The target was the probable RNA-binding protein MJ0652 from Methanocaldococcus jannaschii.

Target sequence: MVIFMTEEQKRKLTGKMKRMLRAKAHHLEPVVWVGKEGSEKVIKEVDRQLKERGLIKVKVRKAALLYEDKYEIAEKLAKACDAEVVSVVGHVITLFRPREGWKKYLAKKPKKKVKKDEKIIELFEKFKKKAVKE

Starting minibinder sequence: WVELPFRWFVEMLRMEGANVSEELVEKMRESFPSFARQVEIMLAKGPEDPEEDFQRLVGRYLQKNGFSEEFIQRFINSEPNSVFLELFRRVYT

Predicted structure:
Amino acid sequence: MVIFMTEEQKRKLTGKMKRMLRAKAHHLEPVVWVGKEGSEKVIKEVDRQLKERGLIKVKVRKAALLYEDKYEIAEKLAKACDAEVVSVVGHVITLFRPREGWKKYLAKKPKKKVKKDEKIIELFEKFKKKAVKE
Amino acid sequence: WVELPFRWFVEMLRMEGANVSEELVEKMRESFPSFARQVEIMLAKGPEDPEEDFQRLVGRYLQKNGFSEEFIQRFINSEPNSVFLELFRRVYT
């Protein structure tokens, strides 16, 4: 298997869209908190808030970080709620799931995916060759 | 392409002295996409300290897969791990 994710599952917001969403999110207050019981405990509430608002902040309490890394929390919540991570700043995760659906936000990917894979293969072969000789 | 970074990672672990059985490889393969996504999220922010954050993510991934703390500390500080971060940066920038 060459790629773990389908092209649809690799949806990426453009840099412009991410900057717009970050700006829109600056004045928002967190609506969900992740505590020591972990990210899984709050999935339903995160889903509900995303359904209602589309763009939300999730605050990660210090106790949660004893058991999960903040990027792990962000990844799990985004995956479970079909959302994208807009930012992770300090202990605040910004999530986006458009209420109108993803169709408007899908990035153009097919052609560059092929070229990107070739460059990745090239980089890994160079690294492999260097590591073996050392 | 994620499969190639995974196989490369396993080779680096073996080169650094880990005894990675084929059973362990299959267990690690199942969880690698989640790890890779976490790295992608970390890199998409622009780094506070990408090397430190990457070391932490790698360390946790190895810990969950049963590697000794002694090996983990040596590997995350190794040149192979720093080079691997650079490869991820080029993929996810």
């Amino acid at each position: 298997m060459v790629i773990f994710m389908t092209e649809e599952q690799k949806r990426k917001l453009t840099g412009k869209m991410k900057r717009m969403l970050r700006a829109k999110a600056h004045h928002l207050e967190p609506v969900v908190w992740v505590g020591k019981e972990g990210s899984e405990k709050v999935i339903k509430e995160v889903d509900r808030q995303l359904k209602e608002r589309g763009l939300i902040k999730v605050k990660v309490r210090k106790a949660a970080l004893l058991y999960e890394d903040k990027y792990e929390i962000a990844e799990k919540l985004a995956k479970a709620c079909d959302a994208e991570v807009v930012s992770v700043v300090g202990h605040v995760i910004t999530l986006f799931r458009p209420r109108e659906g993803w169709k408007k936000y899908l990035a153009k990917k097919p052609k560059k995916k092929v070229k990107k894979d070739e460059k990745i293969i090239e980089l890994f072969e160079k690294f492999k060759k260097k590591a073996v000789k050392e | 392409w994620v499969e190639l970074p995974f196989r490369w990672f396993v080779e680096m672990l073996r080169m650094e002295g880990a005894n990675v059985s084929e059973e362990l490889v299959e267990k690690m393969r199942e969880s690698f996409p989640s790890f890779a996504r976490q790295v992608e999220i970390m890199l998409a922010k622009g780094p506070e300290d990408p090397e430190e954050d990457f070391q932490r993510l790698v360390g946790r991934y190895l810990q969950k897969n049963g590697f000794s703390e002694e090996f983990i500390q040596r590997f995350i500080n190794s040149e192979p791990n720093s080079v691997f971060l650079e490869l991820f940066r080029r993929v996810y920038t």

All structures and binding outcomes described here were predicted by computation, and none was measured.

Round 1 changed the binder's tryptophan 1 to arginine, proline 5 to valine and arginine 60 to tyrosine. Trp1 had rested on target Asp117 and Ile120, while Pro5 had no consistent partner. Arg60, in helix 3, had formed a salt bridge with target Glu72, hydrogen-bonded to the Tyr67 backbone and lain against Glu68 and Asp69. The combination was predicted to destabilize the complex greatly, so the starting design remained the template, the best so far. No reliable pose emerged. Tyrosine cannot replace arginine's charge beside that acidic patch, although the other substitutions may also have mattered.

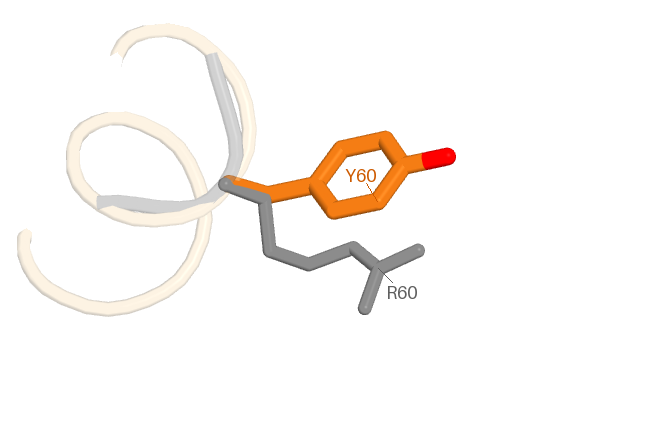
Arginine 60 to tyrosine, with the old binder overlaid on the new pose and no target residue near enough to draw; close-ups show old side chains in gray, new ones in orange and target residues in blue. In every panel, a dashed line is a polar contact in that particular model; the text goes by what most predictions agree on, which may be fewer bonds.

Round 2 changed phenylalanine 32 to leucine and arginine 60 to leucine. Phe32, in helix 2, had made no lasting target contact, whereas Arg60 had engaged the acidic patch. The modelled interaction got much weaker, and the binder could not be placed with confidence. Both rounds had removed Arg60, suggesting that its charge and hydrogen bonding mattered, though neither tested it alone.

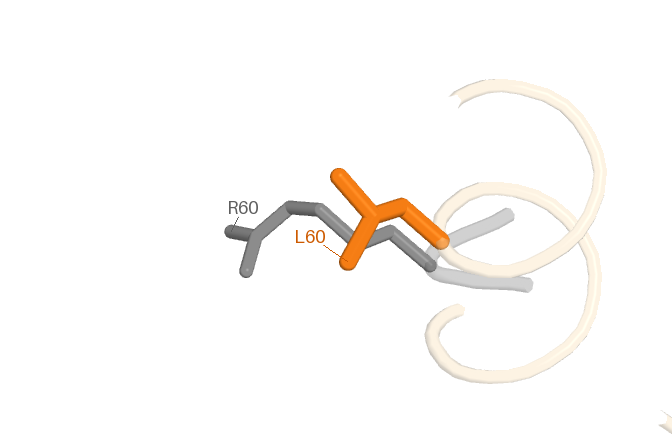
Arginine 60 to leucine, with the old binder overlaid on the new pose and no target residue within drawing range.

Round 3 changed arginine 37 to tryptophan in helix 2 and lysine 64 to phenylalanine in helix 3. Arg37 had leaned on target Glu75 and formed a salt bridge with Glu84, and Lys64 had paired with target Glu72. These substitutions were predicted to be strongly deleterious. The resulting pose was uncertain, but exchanging two positive side chains for aromatic rings probably sacrificed attraction to the glutamates.

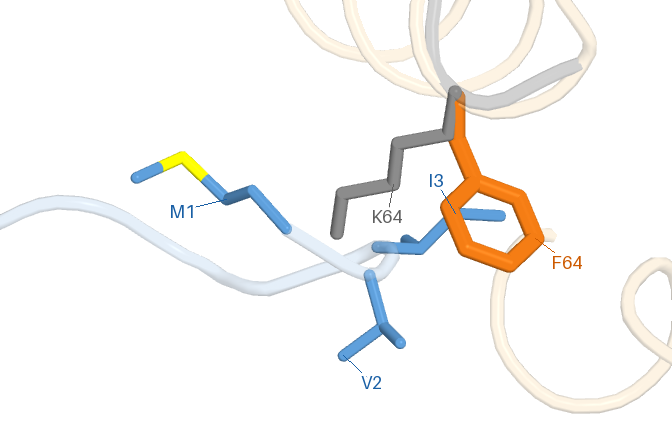
Lysine 64 to phenylalanine, with the old binder overlaid on the new pose and target Met1, Val2 and Ile3 drawn.

Round 4 changed tryptophan 1 to serine and methionine 42 to isoleucine. The terminal Trp1 had contacted target Asp117 and Ile120, and Met42, in helix 2, had lain against target Tyr71. The modelled interface deteriorated sharply. Ser1 only grazed target Glu7 and Lys113, and Ile42 still met Tyr71, but the pose shifted. Binder Arg37 traded its salt bridge with target Glu84 for one with Glu75 and approached the positive Lys79. Branched isoleucine may have fitted less comfortably than flexible methionine.

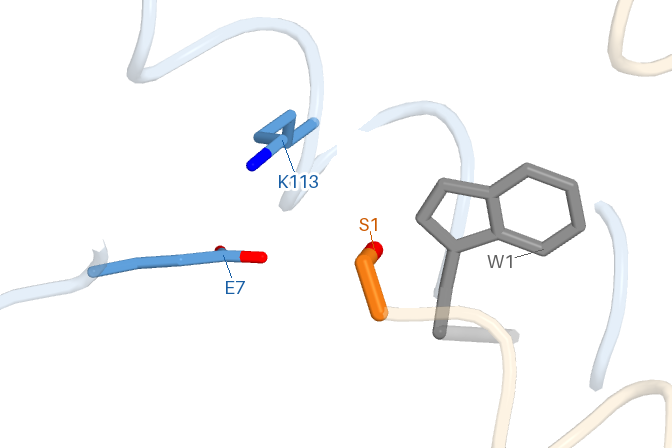
Tryptophan 1 to serine, with the old binder overlaid on the new pose and target Glu7 and Lys113 drawn.

Round 5 combined tryptophan 1 to serine with tryptophan 8 to leucine. Trp1 had sat on target Asp117 and Ile120, and Trp8, in helix 1, on target Phe124. The pair was predicted to stabilize the complex, and this variant became the template. The pose moved, leaving Ser1 without a steady partner and Leu8 against Phe124. The smaller leucine may have let helix 1 settle better, although neither substitution was isolated. Since Ser1 was tolerated here, Ile42 became the likelier cause of the loss in round 4.

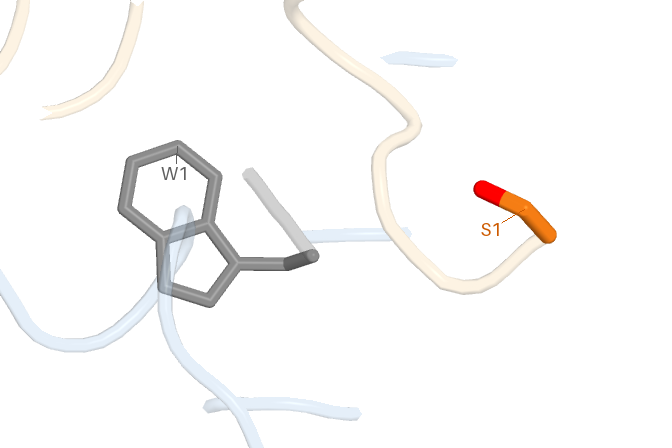
Tryptophan 1 to serine, with the old binder overlaid on the new pose and no target residue close enough to show.

Round 6 changed only glutamine 38 to lysine. This helix 2 residue had nestled against target Tyr71, Glu72 and Glu75. A large destabilization of the complex was predicted, and the substitution was dropped. There was no dependable pose to explain why. Lysine might seem a natural partner for two glutamates, but the site apparently suited a shorter, neutral amide.

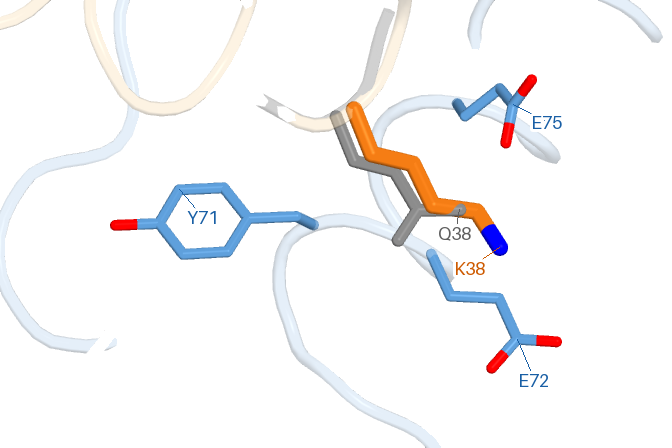
Glutamine 38 to lysine, with target Tyr71, Glu72 and Glu75.

Round 7 changed proline 5 to isoleucine in helix 1. In the template, Pro5 had just brushed target Ile3 and Ile120. The modelled interaction got stronger, and Ile5 was carried forward. It packed against target Ile120, while binder Val91 regained a backbone hydrogen bond to target Lys116. Isoleucine probably offered more hydrophobic surface, and replacing proline may also have steadied the helix.

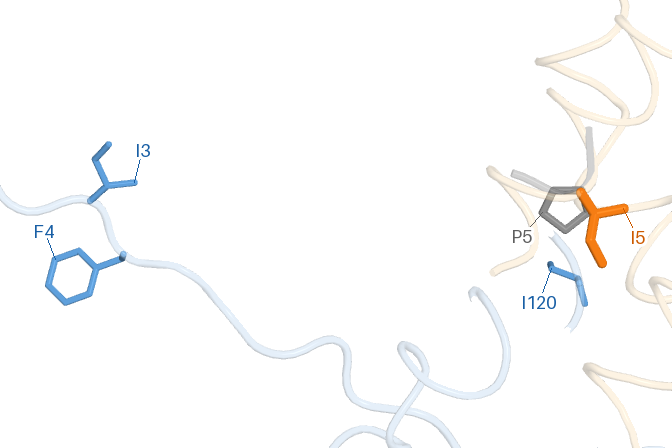
Proline 5 to isoleucine, with target Ile3, Phe4 and Ile120.

Round 8 changed threonine 93 to asparagine at the binder's C-terminus, where Thr93 had made glancing contact with target Lys116. This was predicted to be neutral, and the template stayed as it was. Asn93 touched Lys116 just as lightly. A few contacts shifted elsewhere, but exchanging small polar residues at the rim seemed to matter little.

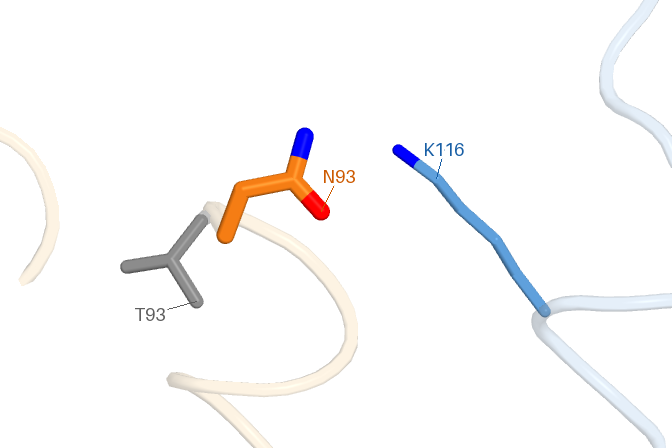
Threonine 93 to asparagine, with target Lys116.

Round 9 changed leucine 4 to isoleucine in helix 1. Leu4 had pressed against target Asp117, Ile120 and Ile121. The modelled interaction was about as strong as before, so Leu4 stayed. Ile4 lost Asp117 but held both target isoleucines, which probably preserved the useful hydrophobic packing. New links from binder Glu48 to target Lys70 and Tyr71 brought no evident net gain.

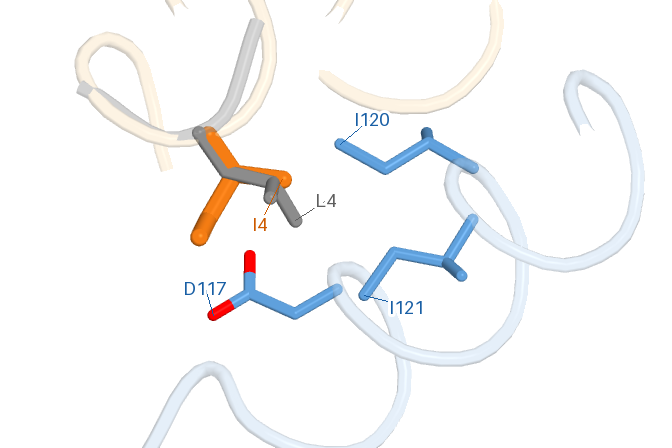
Leucine 4 to isoleucine, with target Asp117, Ile120 and Ile121.

Round 10 changed glutamate 79 to aspartate in helix 5, where Glu79 had formed a salt bridge with target Lys130. The modelled interface neither improved nor deteriorated appreciably, and the template kept Glu79. The shorter Asp79 lost the bridge and lay near the like-charged target Glu134, suggesting that the pairing had contributed little.

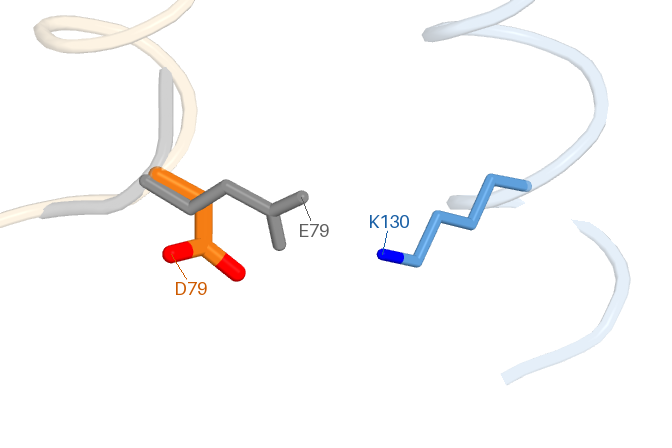
Glutamate 79 to aspartate, with target Lys130.

Round 11 changed leucine 8 to phenylalanine and valine 91 to alanine. Leu8 had contacted target Phe124, while Val91, in helix 5, had touched target Ile120 and made a backbone hydrogen bond to Lys116. Together they were predicted to be neutral and were not kept. Phe8 reached target Ile120 and Ile121 as well as Phe124, whereas Ala91 retained the hydrogen bond but lost Ile120. Packing gained on one helix may have offset packing lost on the other.

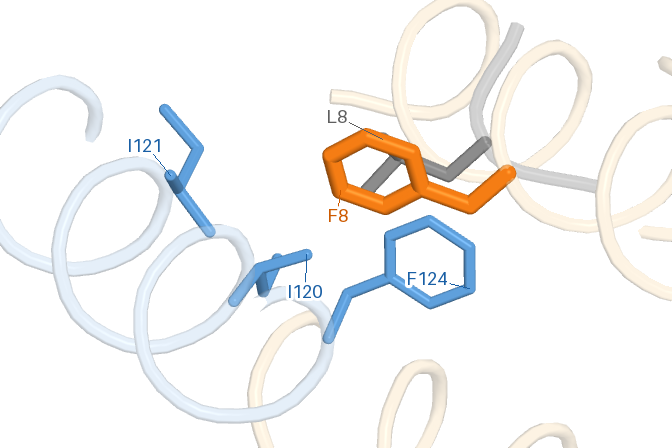
Leucine 8 to phenylalanine, with target Ile120, Ile121 and Phe124.

Round 12 changed arginine 37 to histidine and glutamate 86 to tyrosine. Arg37 had touched target Glu75 and paired with Glu84, and Glu86, in helix 5, had rested on target Leu123. The modelled interaction became far weaker than the template's. His37 still met Glu75 and Tyr86 still met Leu123, but the Glu84 salt bridge was gone. Histidine is shorter and mostly uncharged, so this result, like round 3, pointed to a need for arginine's reach and charge without proving it.

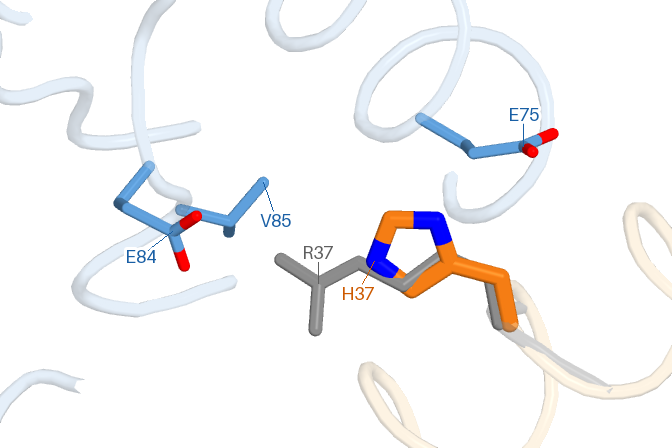
Arginine 37 to histidine, with target Glu75, Glu84 and Val85.

Round 13 changed methionine 15 to isoleucine, isoleucine 41 to leucine and alanine 44 to glutamine. Met15, in helix 1, had spanned target Phe127 and Lys128. In helix 2, Ile41 had fitted among target Tyr71, Ala74, Glu75 and Val85, and Ala44 had lacked a regular partner. The set was predicted to be highly deleterious and was discarded. Gln44 gained a hydrogen bond to target Lys18, but Ile15 lost target Lys128, and binder Leu41 and Leu57 both lost target Tyr71. Altered side-chain shapes probably loosened the packing, though no single substitution could be blamed.

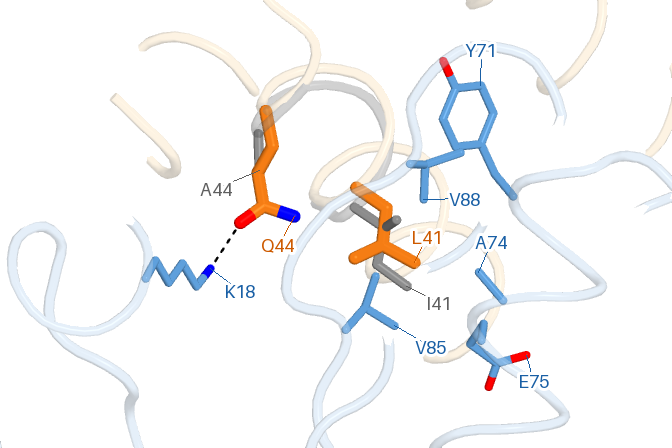
Isoleucine 41 to leucine and alanine 44 to glutamine, with target Lys18, Tyr71, Ala74, Glu75, Val85 and Val88.

Round 14 changed lysine 45 to serine, arginine 90 to isoleucine and threonine 93 to asparagine. Lys45, in helix 2, had touched and hydrogen-bonded to target Tyr71 while sitting near the positive Lys70. Arg90, in helix 5, had contacted target Leu123, and Thr93 had skimmed target Lys116. The modelled interface improved, and all three entered the template. Ser45 lay against target Val88 and hydrogen-bonded to its backbone, Ile90 covered target Lys116, Lys119, Ile120 and Leu123, and Asn93 made a backbone hydrogen bond to Lys116. Reduced charge repulsion and broader packing were plausible reasons. Asn93 alone had been neutral, so the gain probably required at least one of the other two.

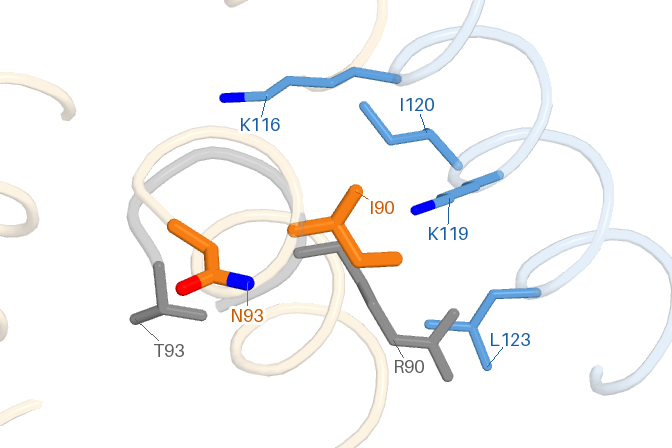
Arginine 90 to isoleucine and threonine 93 to asparagine, with target Lys116, Lys119, Ile120 and Leu123.

The round 14 variant was the best overall, with a modelled interaction far stronger than the starting design's and a confidently predicted interface. It carried Ser1, Ile5, Leu8, Ser45, Ile90 and Asn93.

Final sequence: SVELIFRLFVEMLRMEGANVSEELVEKMRESFPSFARQVEIMLASGPEDPEEDFQRLVGRYLQKNGFSEEFIQRFINSEPNSVFLELFRIVYN

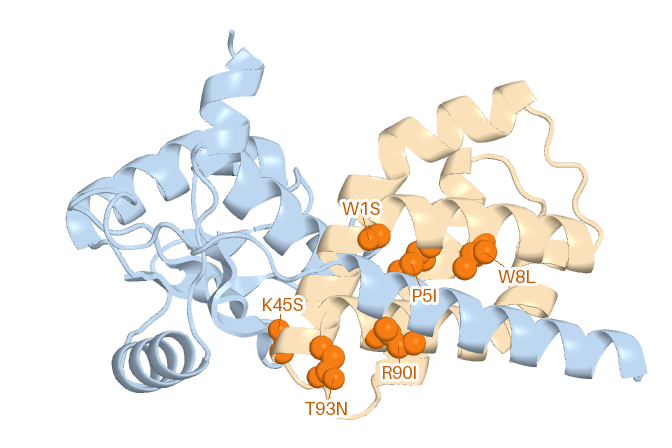
The whole final complex, with the target in pale blue, the binder in pale orange and side chains that differ from the start as orange spheres.

The predictions favored a binder that engaged two target surfaces. On the acidic surface around target Tyr71, they favored long, positive side chains at binder positions 37, 60 and 64, facing target Glu84 and Glu72. Beside these sat the binder's neutral Gln38, hydrophobic Ile41, Met42 and Leu57, and small, polar Ser45. Along the target helix bearing Ile120, Leu123, Phe124 and Phe127, they favored hydrophobic side chains at binder positions 4, 5, 8, 12, 15, 87 and 90, with some latitude at 4 and 8.

The predictions argued against lysine at binder position 38. With less certainty, because the substitutions came in combination, they also argued against removing the positive charges at 37, 60 and 64 or reshaping the side chains at 41 and 42, even with seemingly conservative replacements.